# Tuning a nanobody against a Clostridiaceae DUF4391 protein

The target is a DUF4391 domain-containing protein from Clostridiaceae: MGFFEEYLVLPKSCIINARMPKKAFTDNPEFDLRKEEKSIIKEYIENIYLQYSLKPQLINIPKYEDEYIRYEEIEIIKIKITEQGKENKICDLIQKYIQYPMLIIIEFNELVKINAAIKKINKVEREKLSIEEMIYTDWINLNELTKKEKDFLRTLSINNVKTNNLFTVYEDFTNNVNSFNISKYKDVFEVKSVEDTINDIELLEKIKTIESEITTLRNNIKKESNIGAKVELNVKIKELQKKIEEIKNRLN

The starting binder is a nanobody, numbered sequentially along its chain: QVQLQESGGGLVEAGGSLRLSCLGSGLDISVMDMGWFRQAPGKEREFVASISDSGDSTNYADSVKGRFTISRDNAKNTVYLQMSSLKPEDTAVYYCAGSILKAITVWGQGTQVTVSS

Predicted structure:
């Protein structure tokens, strides 16, 4: 049983299984892709599929639109990649140019990564959506699932989300992905209210910023030949690690 | 890689009629906006007709309005272009196209239509 059938549990009426040719992205004049971005699509993507489309008439869940957001349908995209390293950039490109809410599943061997994007109606070009937030999981090994990973994947089932309209469906998808990412810094995985999760994400963003600083400092240590300078960099790393622990203690 | 297959092209006299078909081959076109384009020798590909996924909305190039009709049969996974009152200037290779997510165009291989005077 495949990933999508096991965890998303979407109605058969939503199955599309349409291959999207890579040339349709690289040759599209409306996509303002740089040479580097076209190369990433050509070299790092094996294939792209629209696996499911959650349209109101196919899933019997109404669309939602107001002044700020538009949830006419939700798309479930599968991307097989040839090698790791560019998957987040791939998601950024796909999320930017497809004007629907999307859940992207990146596959590499037994590994999956899940991406979502929160989008708002573009104030200048109201037919387009602008990305407000990009959300990615780390790699999940389907052959070596942890308890947290199993519990998280089960929350993606359409049977476990609020189905008042397509906005509440996608909001729960993003809330569950965010809750999973927060769980890395807690003892347990739990799905909180959207409001509580937003507060925790603010703390998580602080942690991620500090982790990036630590990575930079570790790279600087590798290039440093002066022992005294290495010690100073290590002390700074320790201070940053302590700050992360303080933030972890604040997570609900 | 071919997910759309056109058929029904051929040689026809001016004033005649022809029906082109576009079959989704391993691609469910019932959920896609579909269209026909054409390309005469030495010219750029031009829009001919389009039909929404539901069939409720159609659009035509001015040069073919009143003469061509686009339709779809989702049960057969097929889109048609009924061409009537054909003119020599309609001579072209006709391409079926489908729009995935209103952004990604999938093209067929094309079928030749030749209108003799």
């Amino acid at each position: 049983m495949g990933f999508f059938e096991e965890y998303l549990v979407l109605p058969k009426s939503c199955i599309i299984n349409a291959r999207m040719p890579k040339k349709a992205f690289t040759d599209n004049p409306e996509f303002d892709l740089r040479k580097e971005e076209k190369s990433i699509i050509k070299e790092y993507i094996e294939n792209i599929y629209l696996q499911y489309s959650l349209k109101p008439q196919l899933i019997n869940i109404p669309k939602y639109e107001d002044e700020y957001i538009r949830y006419e349908e939700i798309e479930i995209i599968k991307i097989k990649i040839t090698e790791q390293g560019k998957e987040n950039k791939i998601c950024d490109l796909i999320q930017k140019y497809i004007q629907y809410p999307m859940l992207i599943i990146i596959e590499f061997n037994e590994l999956v990564k899940i991406n979502a994007a929160i989008k708002k109606i573009n104030k200048v070009e109201r037919e387009k959506l602008s990305i407000e937030e990009m959300i990615y999981t780390d790699w999940i090994n389907l052959n070596e699932l942890t308890k947290k990973e199993k519990d998280f994947l089960r929350t993606l089932s359409i049977n476990n989300v609020k189905t008042n309209n397509l906005f509440t469906v996608y909001e729960d998808f993003t809330n569950n992905v965010n809750s999973f990412n927060i769980s890395k810094y807690k003892d347990v995985f739990e799905v909180k209210s959207v409001e509580d999760t937003i507060n925790d994400i603010e703390l998580l963003e602080k942690i991620k910023t500090i982790e990036s600083e630590i990575t930079t400092l570790r790279n600087n240590i590798k290039k440093e030949s002066n022992i005294g300078a290495k010690v100073e960099l290590n002390v700074k790393i320790k201070e940053l690690q302590k700050k992360i622990e303080e933030i972890k203690n604040r997570l609900n | 890689q071919v997910q759309l297959q056109e058929s029904g092209g051929g040689l026809v006299e001016a004033g005649g009629s022809l029906r082109l078909s576009c079959l989704g081959s391993g691609l469910d076109i019932s959920v896609m906006d579909m269209g026909w384009f054409r390309q005469a020798p030495g010219k750029e590909r031009e829009f001919v007709a389009s039909i929404s996924d539901s069939g409720d909305s159609t659009n035509y190039a001015d040069s073919v309005k009143g003469r061509f009709t686009i339709s779809r049969d989702n049960a057969k996974n097929t889109v048609y272009l009924q061409m009537s009152s054909l003119k020599p200037e309609d001579t072209a290779v006709y391409y079926c196209a489908g729009s995935i997510l209103k952004a990604i165009t999938v093209w067929g291989q094309g079928t030749q239509v030749t209108v003799s005077s």

The site includes a hydrophobic patch formed by target M20, F25, F31, L50 and I98, with E72, E75 and Y100 nearby. The binder's third variable loop, CDR3, covers it with I100, L101 and I104. Its first loop, CDR1, and its N-terminus lie along target residues I16 to R19. All structures and binding effects here are computed, not measured in a laboratory.

1. Problem: Should we expect V31P and M32L to boost binding? Solution: Yes, a boost is predicted, and this becomes the current lead. In CDR1, V31 rests against target I16, whereas proline only grazes target K55. Neither residue at position 32 holds a steady contact, so the contacts leave the gain unexplained.

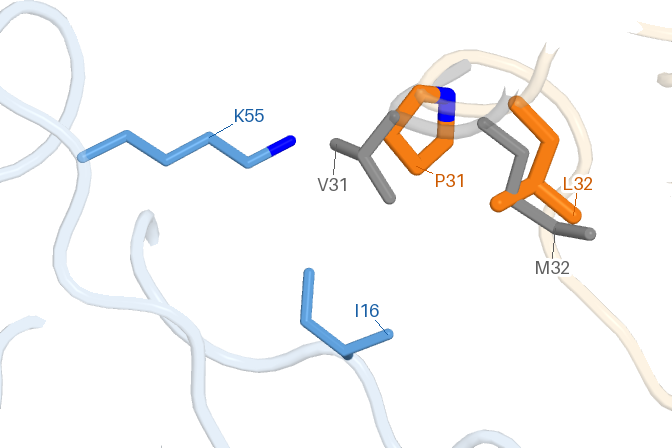
V31P and M32L near target I16 and K55, with old side chains gray, new ones orange and target residues blue. Only one of the repeated predictions is pictured each time, with dashes for its possible hydrogen bonds; some don't hold up in repeat predictions, and the text doesn't count them.

2. Problem: Is predicted binding better after A103L and I104T, or not? Solution: Not. It's far worse. In CDR3, L103 gives up alanine's backbone hydrogen bond to target N28 and takes over I104's place on target M20, F25, F31 and I98. T104 meets only target A24. Despite new contacts elsewhere, binder Q1 and Q3 lose interactions with target R19, suggesting a costly shift in how the nanobody sits.

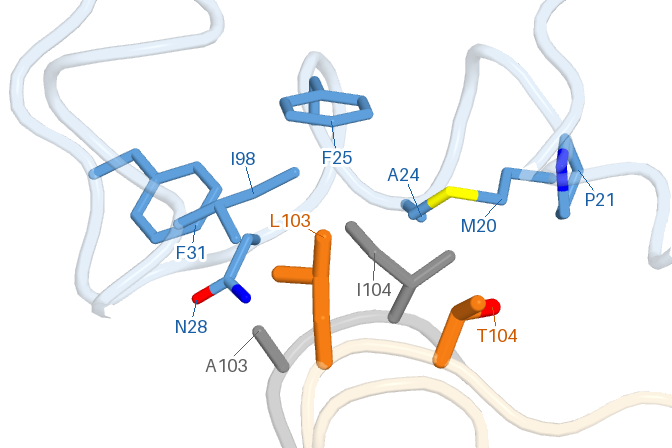
A103L and I104T with target M20, A24, F25, N28, F31 and I98.

3. Problem: If we make D28N, S54T and S99K, do we lose affinity? Solution: No, we are predicted to gain it, and all three carry forward. Where D28 has no steady contact, the binder's new N28 nestles against target I15 and I16 and hydrogen-bonds to both backbones. Its amide can donate a hydrogen bond, which aspartate cannot. Positions 54 and 99 make no lasting contact, so D28N is the likeliest contributor, though it is not tested alone.

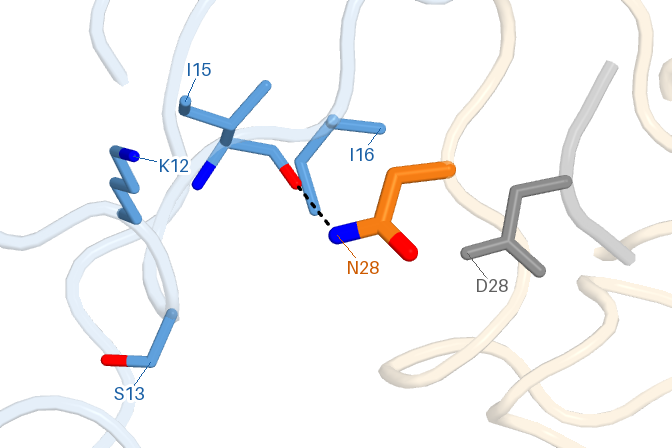
D28N beside target K12, S13, I15 and I16.

4. Problem: Should we expect D53I and I104K to strengthen binding? Solution: No, expect a steep decline. Position 53, in CDR2, only skims the target either way. I104 sits against target M20, A24 and F25, while lysine merely brushes the patch, probably because its charge is costly to bury. Binder I100 and L101 also lose target M20.

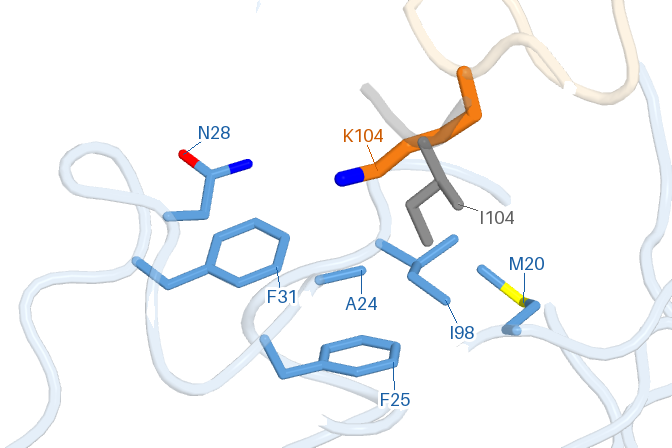
I104K among target M20, A24, F25, N28 and F31.

5. Problem: Is binding better after L101M, A103H and I104W, or not? Solution: Not. It's predicted to be worse. M101 keeps most of leucine's partners but loses target L50, and position 103 stays peripheral. W104 has no steady contact at all, which suggests tryptophan is too bulky for isoleucine's place.

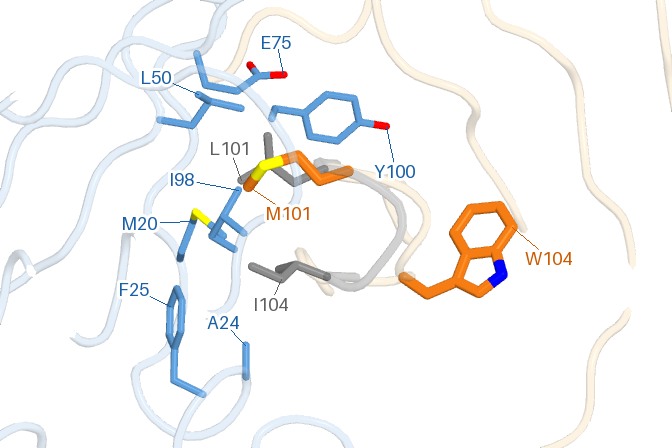
L101M and I104W with target M20, A24, F25, L50 and I98.

6. Problem: If we make N28T and I104Q, do we lose affinity? Solution: Yes, predicted affinity falls sharply. T28 keeps the backbone pairing with target I16 but loses the hydrogen bond to I15. Polar Q104 holds on to target M20 while letting go of A24 and F25. Either loss could matter.

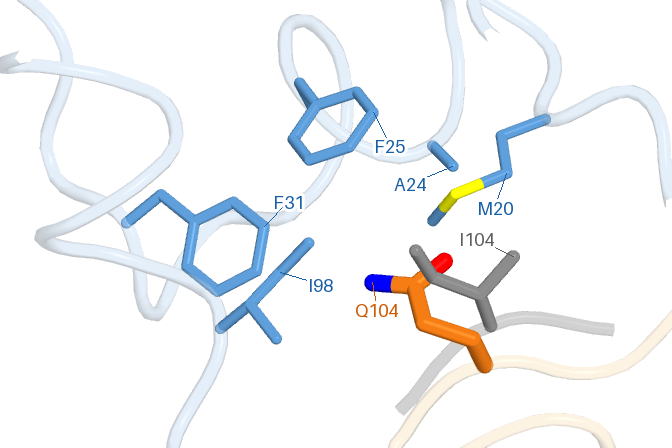
I104Q with target M20, A24, F25, F31 and I98.

7. Problem: Should we expect a boost from L32V and I100W? Solution: No, expect much weaker binding. I100 lies against target A18 and M20, whereas tryptophan hardly reaches M20, perhaps because its ring cannot fit there. The shorter V32 also loses a faint contact with target I16.

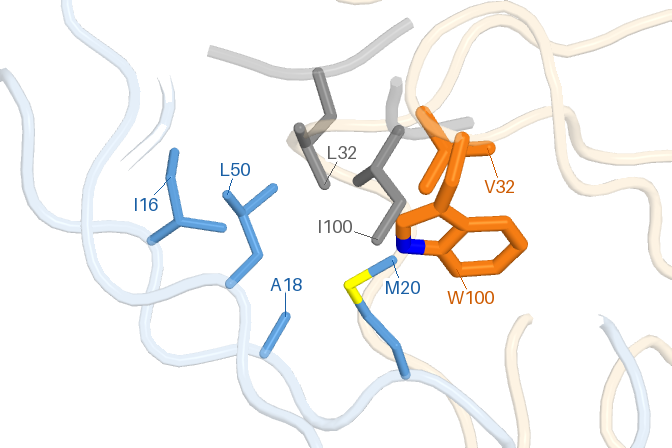
I100W and L32V near target I16, A18, M20 and L50.

8. Problem: Is binding better after G26R and L27M, or not? Solution: Better, yes, in the prediction, and this becomes the current lead. In CDR1, position 26 only grazes target N17 before and after, while M27 keeps target A18 but loses I16. Binder I104 regains target F31, and L101 loses target Y100. These small trades do not clearly explain the gain.

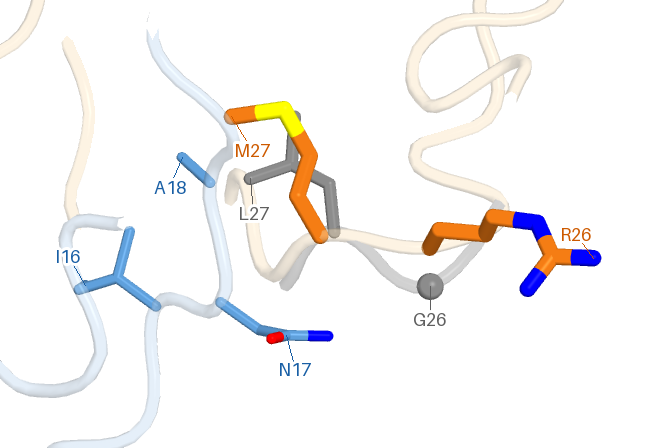
L27M and G26R along target I16, N17 and A18.

9. Problem: If we make L101V and I104F, do we lose affinity? Solution: Yes, modelled affinity falls. The shorter V101 keeps target E75 but no longer reaches M20, L50 or I98. F104 retains target M20 and A24 but loses F25 and F31, and binder K102 loses its salt bridge to target E72. Hydrophobicity without a matching shape seems insufficient.

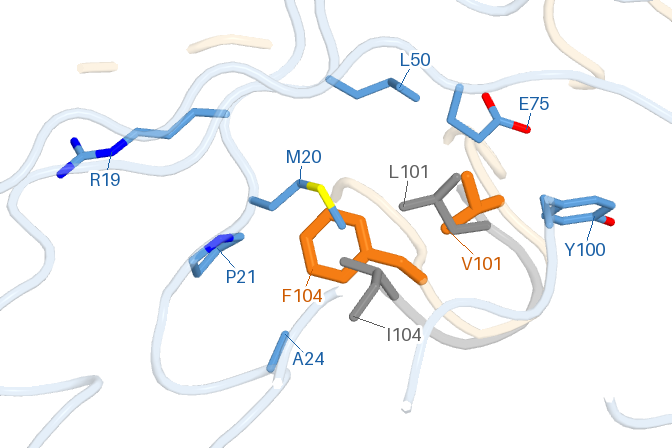
I104F and L101V with target M20, A24, L50 and E75.

10. Problem: Should we expect L101F and I104T to improve binding? Solution: No, expect a large decline. F101 keeps all of leucine's partners and adds target Y100, but small, polar T104 retains just a trace of contact with target M20. That points toward position 104, although binder P31, K102 and A103 also lose contacts and the two substitutions cannot be separated.

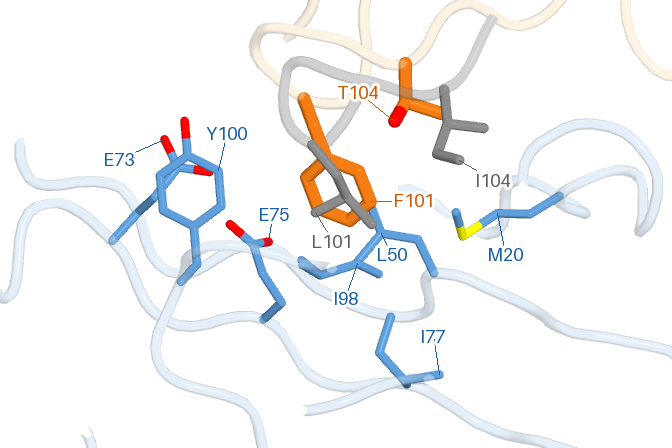
L101F and I104T with target M20, L50, E75, I98 and Y100.

11. Problem: Is binding better after N28G and K102R, or not? Solution: Not. It's computed to be far worse. R102 preserves the salt bridge to target E72 and adds a hydrogen bond to target Y100. Glycine, however, loses the hold on target I15 and I16, and binder Q3 comes away from target R19. A loosened CDR1 is a plausible cause.

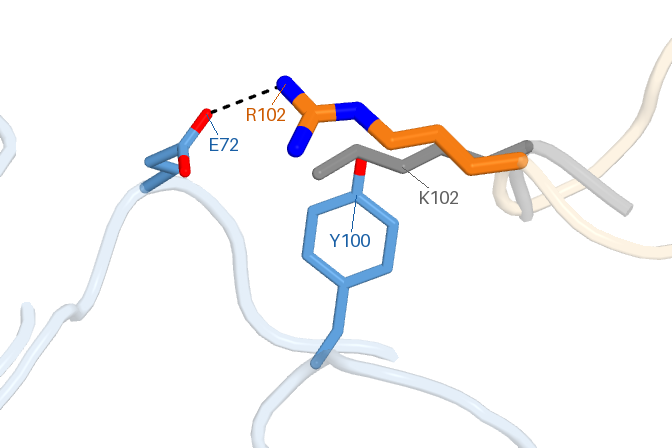
K102R beside target E72 and Y100.

12. Problem: If we make D53H, L101R and K102F, do we lose affinity? Solution: Yes, predicted affinity drops steeply. F102 takes over L101's place on the hydrophobic patch, and the salt bridge to target E72 disappears. R101 pairs with target E73 but also sits near the like charge of target K55. Position 53 remains marginal. The patch is still covered, so the rearranged loop and its charges may be the cost.

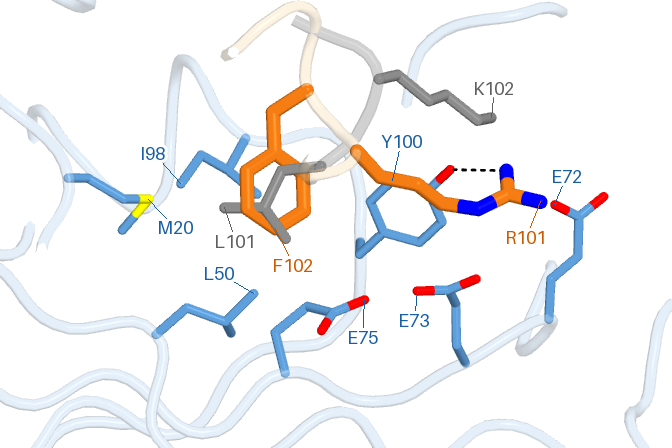
L101R and K102F with target M20, L50, E72, E73 and Y100.

13. Problem: Should we expect R26K and P31H to boost binding? Solution: No, expect little change, so the current lead stays. K26 gains a backbone hydrogen bond to target N17. H31 forms one to target K55 and keeps L58, but gives up proline's contact with target I16. The gains and losses may roughly cancel.

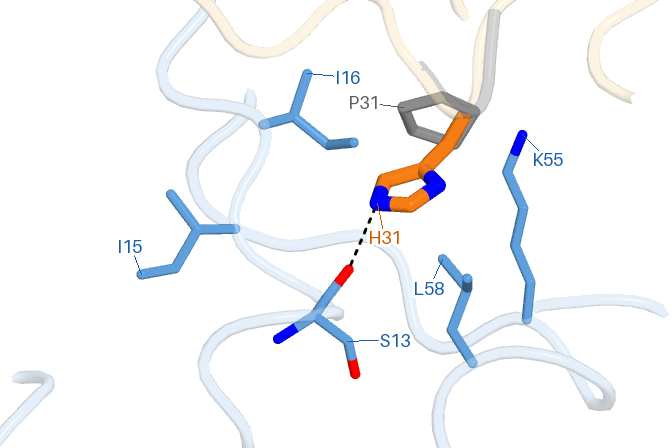
P31H near target I16, K55 and L58.

14. Problem: Is binding better after N28I and K102L, or not? Solution: Not. The prediction is worse. I28 still touches target I15 and I16, and L102 still touches target Y100. Neither side chain can make polar bonds, however, and losing the hydrogen bond to target I15 and the salt bridge to E72 probably explains the decline.

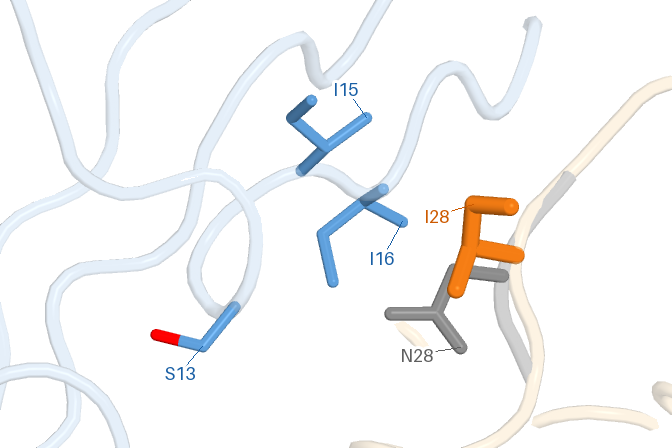
N28I beside target S13, I15 and I16.

15. Problem: If we make N28L and P31Y, do we lose affinity? Solution: Yes, computed affinity falls. L28 keeps the backbone pairing with target I16 but loses I15. Y31 trades target I16 for Q57. Farther away, binder L101 loses target M20 and K102 loses its salt bridge, so the cost may be spread across both loops.

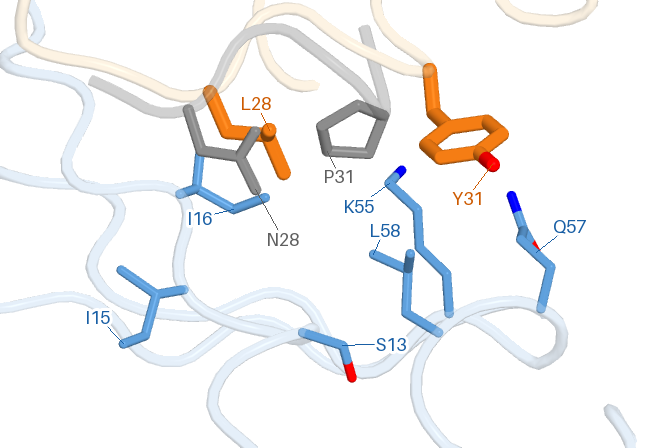
P31Y and N28L with target I15, I16, K55, Q57 and L58.

The best overall is design 8, which carries G26R, L27M, D28N, V31P, M32L, S54T and S99K and is predicted to bind far better than the start. Its modelled interface is a confident one.

Its sequence is: QVQLQESGGGLVEAGGSLRLSCLGSRMNISPLDMGWFRQAPGKEREFVASISDTGDSTNYADSVKGRFTISRDNAKNTVYLQMSSLKPEDTAVYYCAGKILKAITVWGQGTQVTVSS

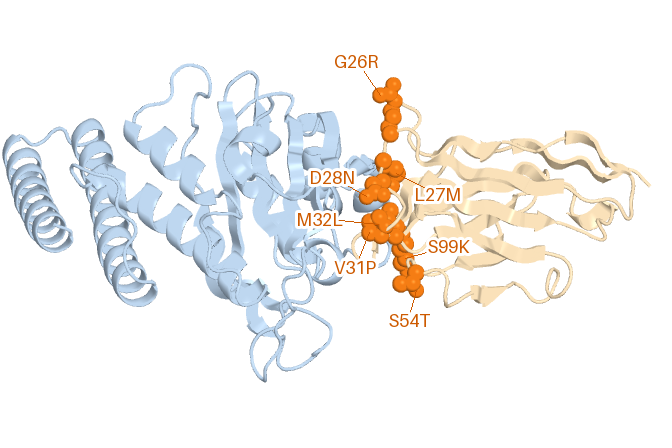
The final complex, with the target pale blue, the binder pale orange and side chains that differ from the start as orange spheres.

So what does this target want? The predictions favor medium-sized aliphatic side chains in CDR3: I100 on target M20 and L50, L101 on target M20, L50 and I98, and I104 on target M20, A24, F25 and F31. Every design that replaces I104 fares worse, with larger losses for polar or charged replacements than for aromatic ones, although each includes other substitutions. Beside the patch, a positive side chain at binder position 102 can pair with target E72 while resting on Y100.

In CDR1, the predictions favor asparagine at position 28. Several residues preserve the backbone pairing with target I16, but of those tried, only asparagine also hydrogen-bonds to target I15. Binder M27 on target A18, P31 on target I16, K55 and L58, and framework Q3 on target R19 round out this side of the interface, with some apparent latitude at binder positions 26 and 31.

The predictions argue against tryptophan at binder position 100, a shortened or charged side chain at 101, polar or bulky residues at 104, and glycine or purely hydrophobic residues at 28.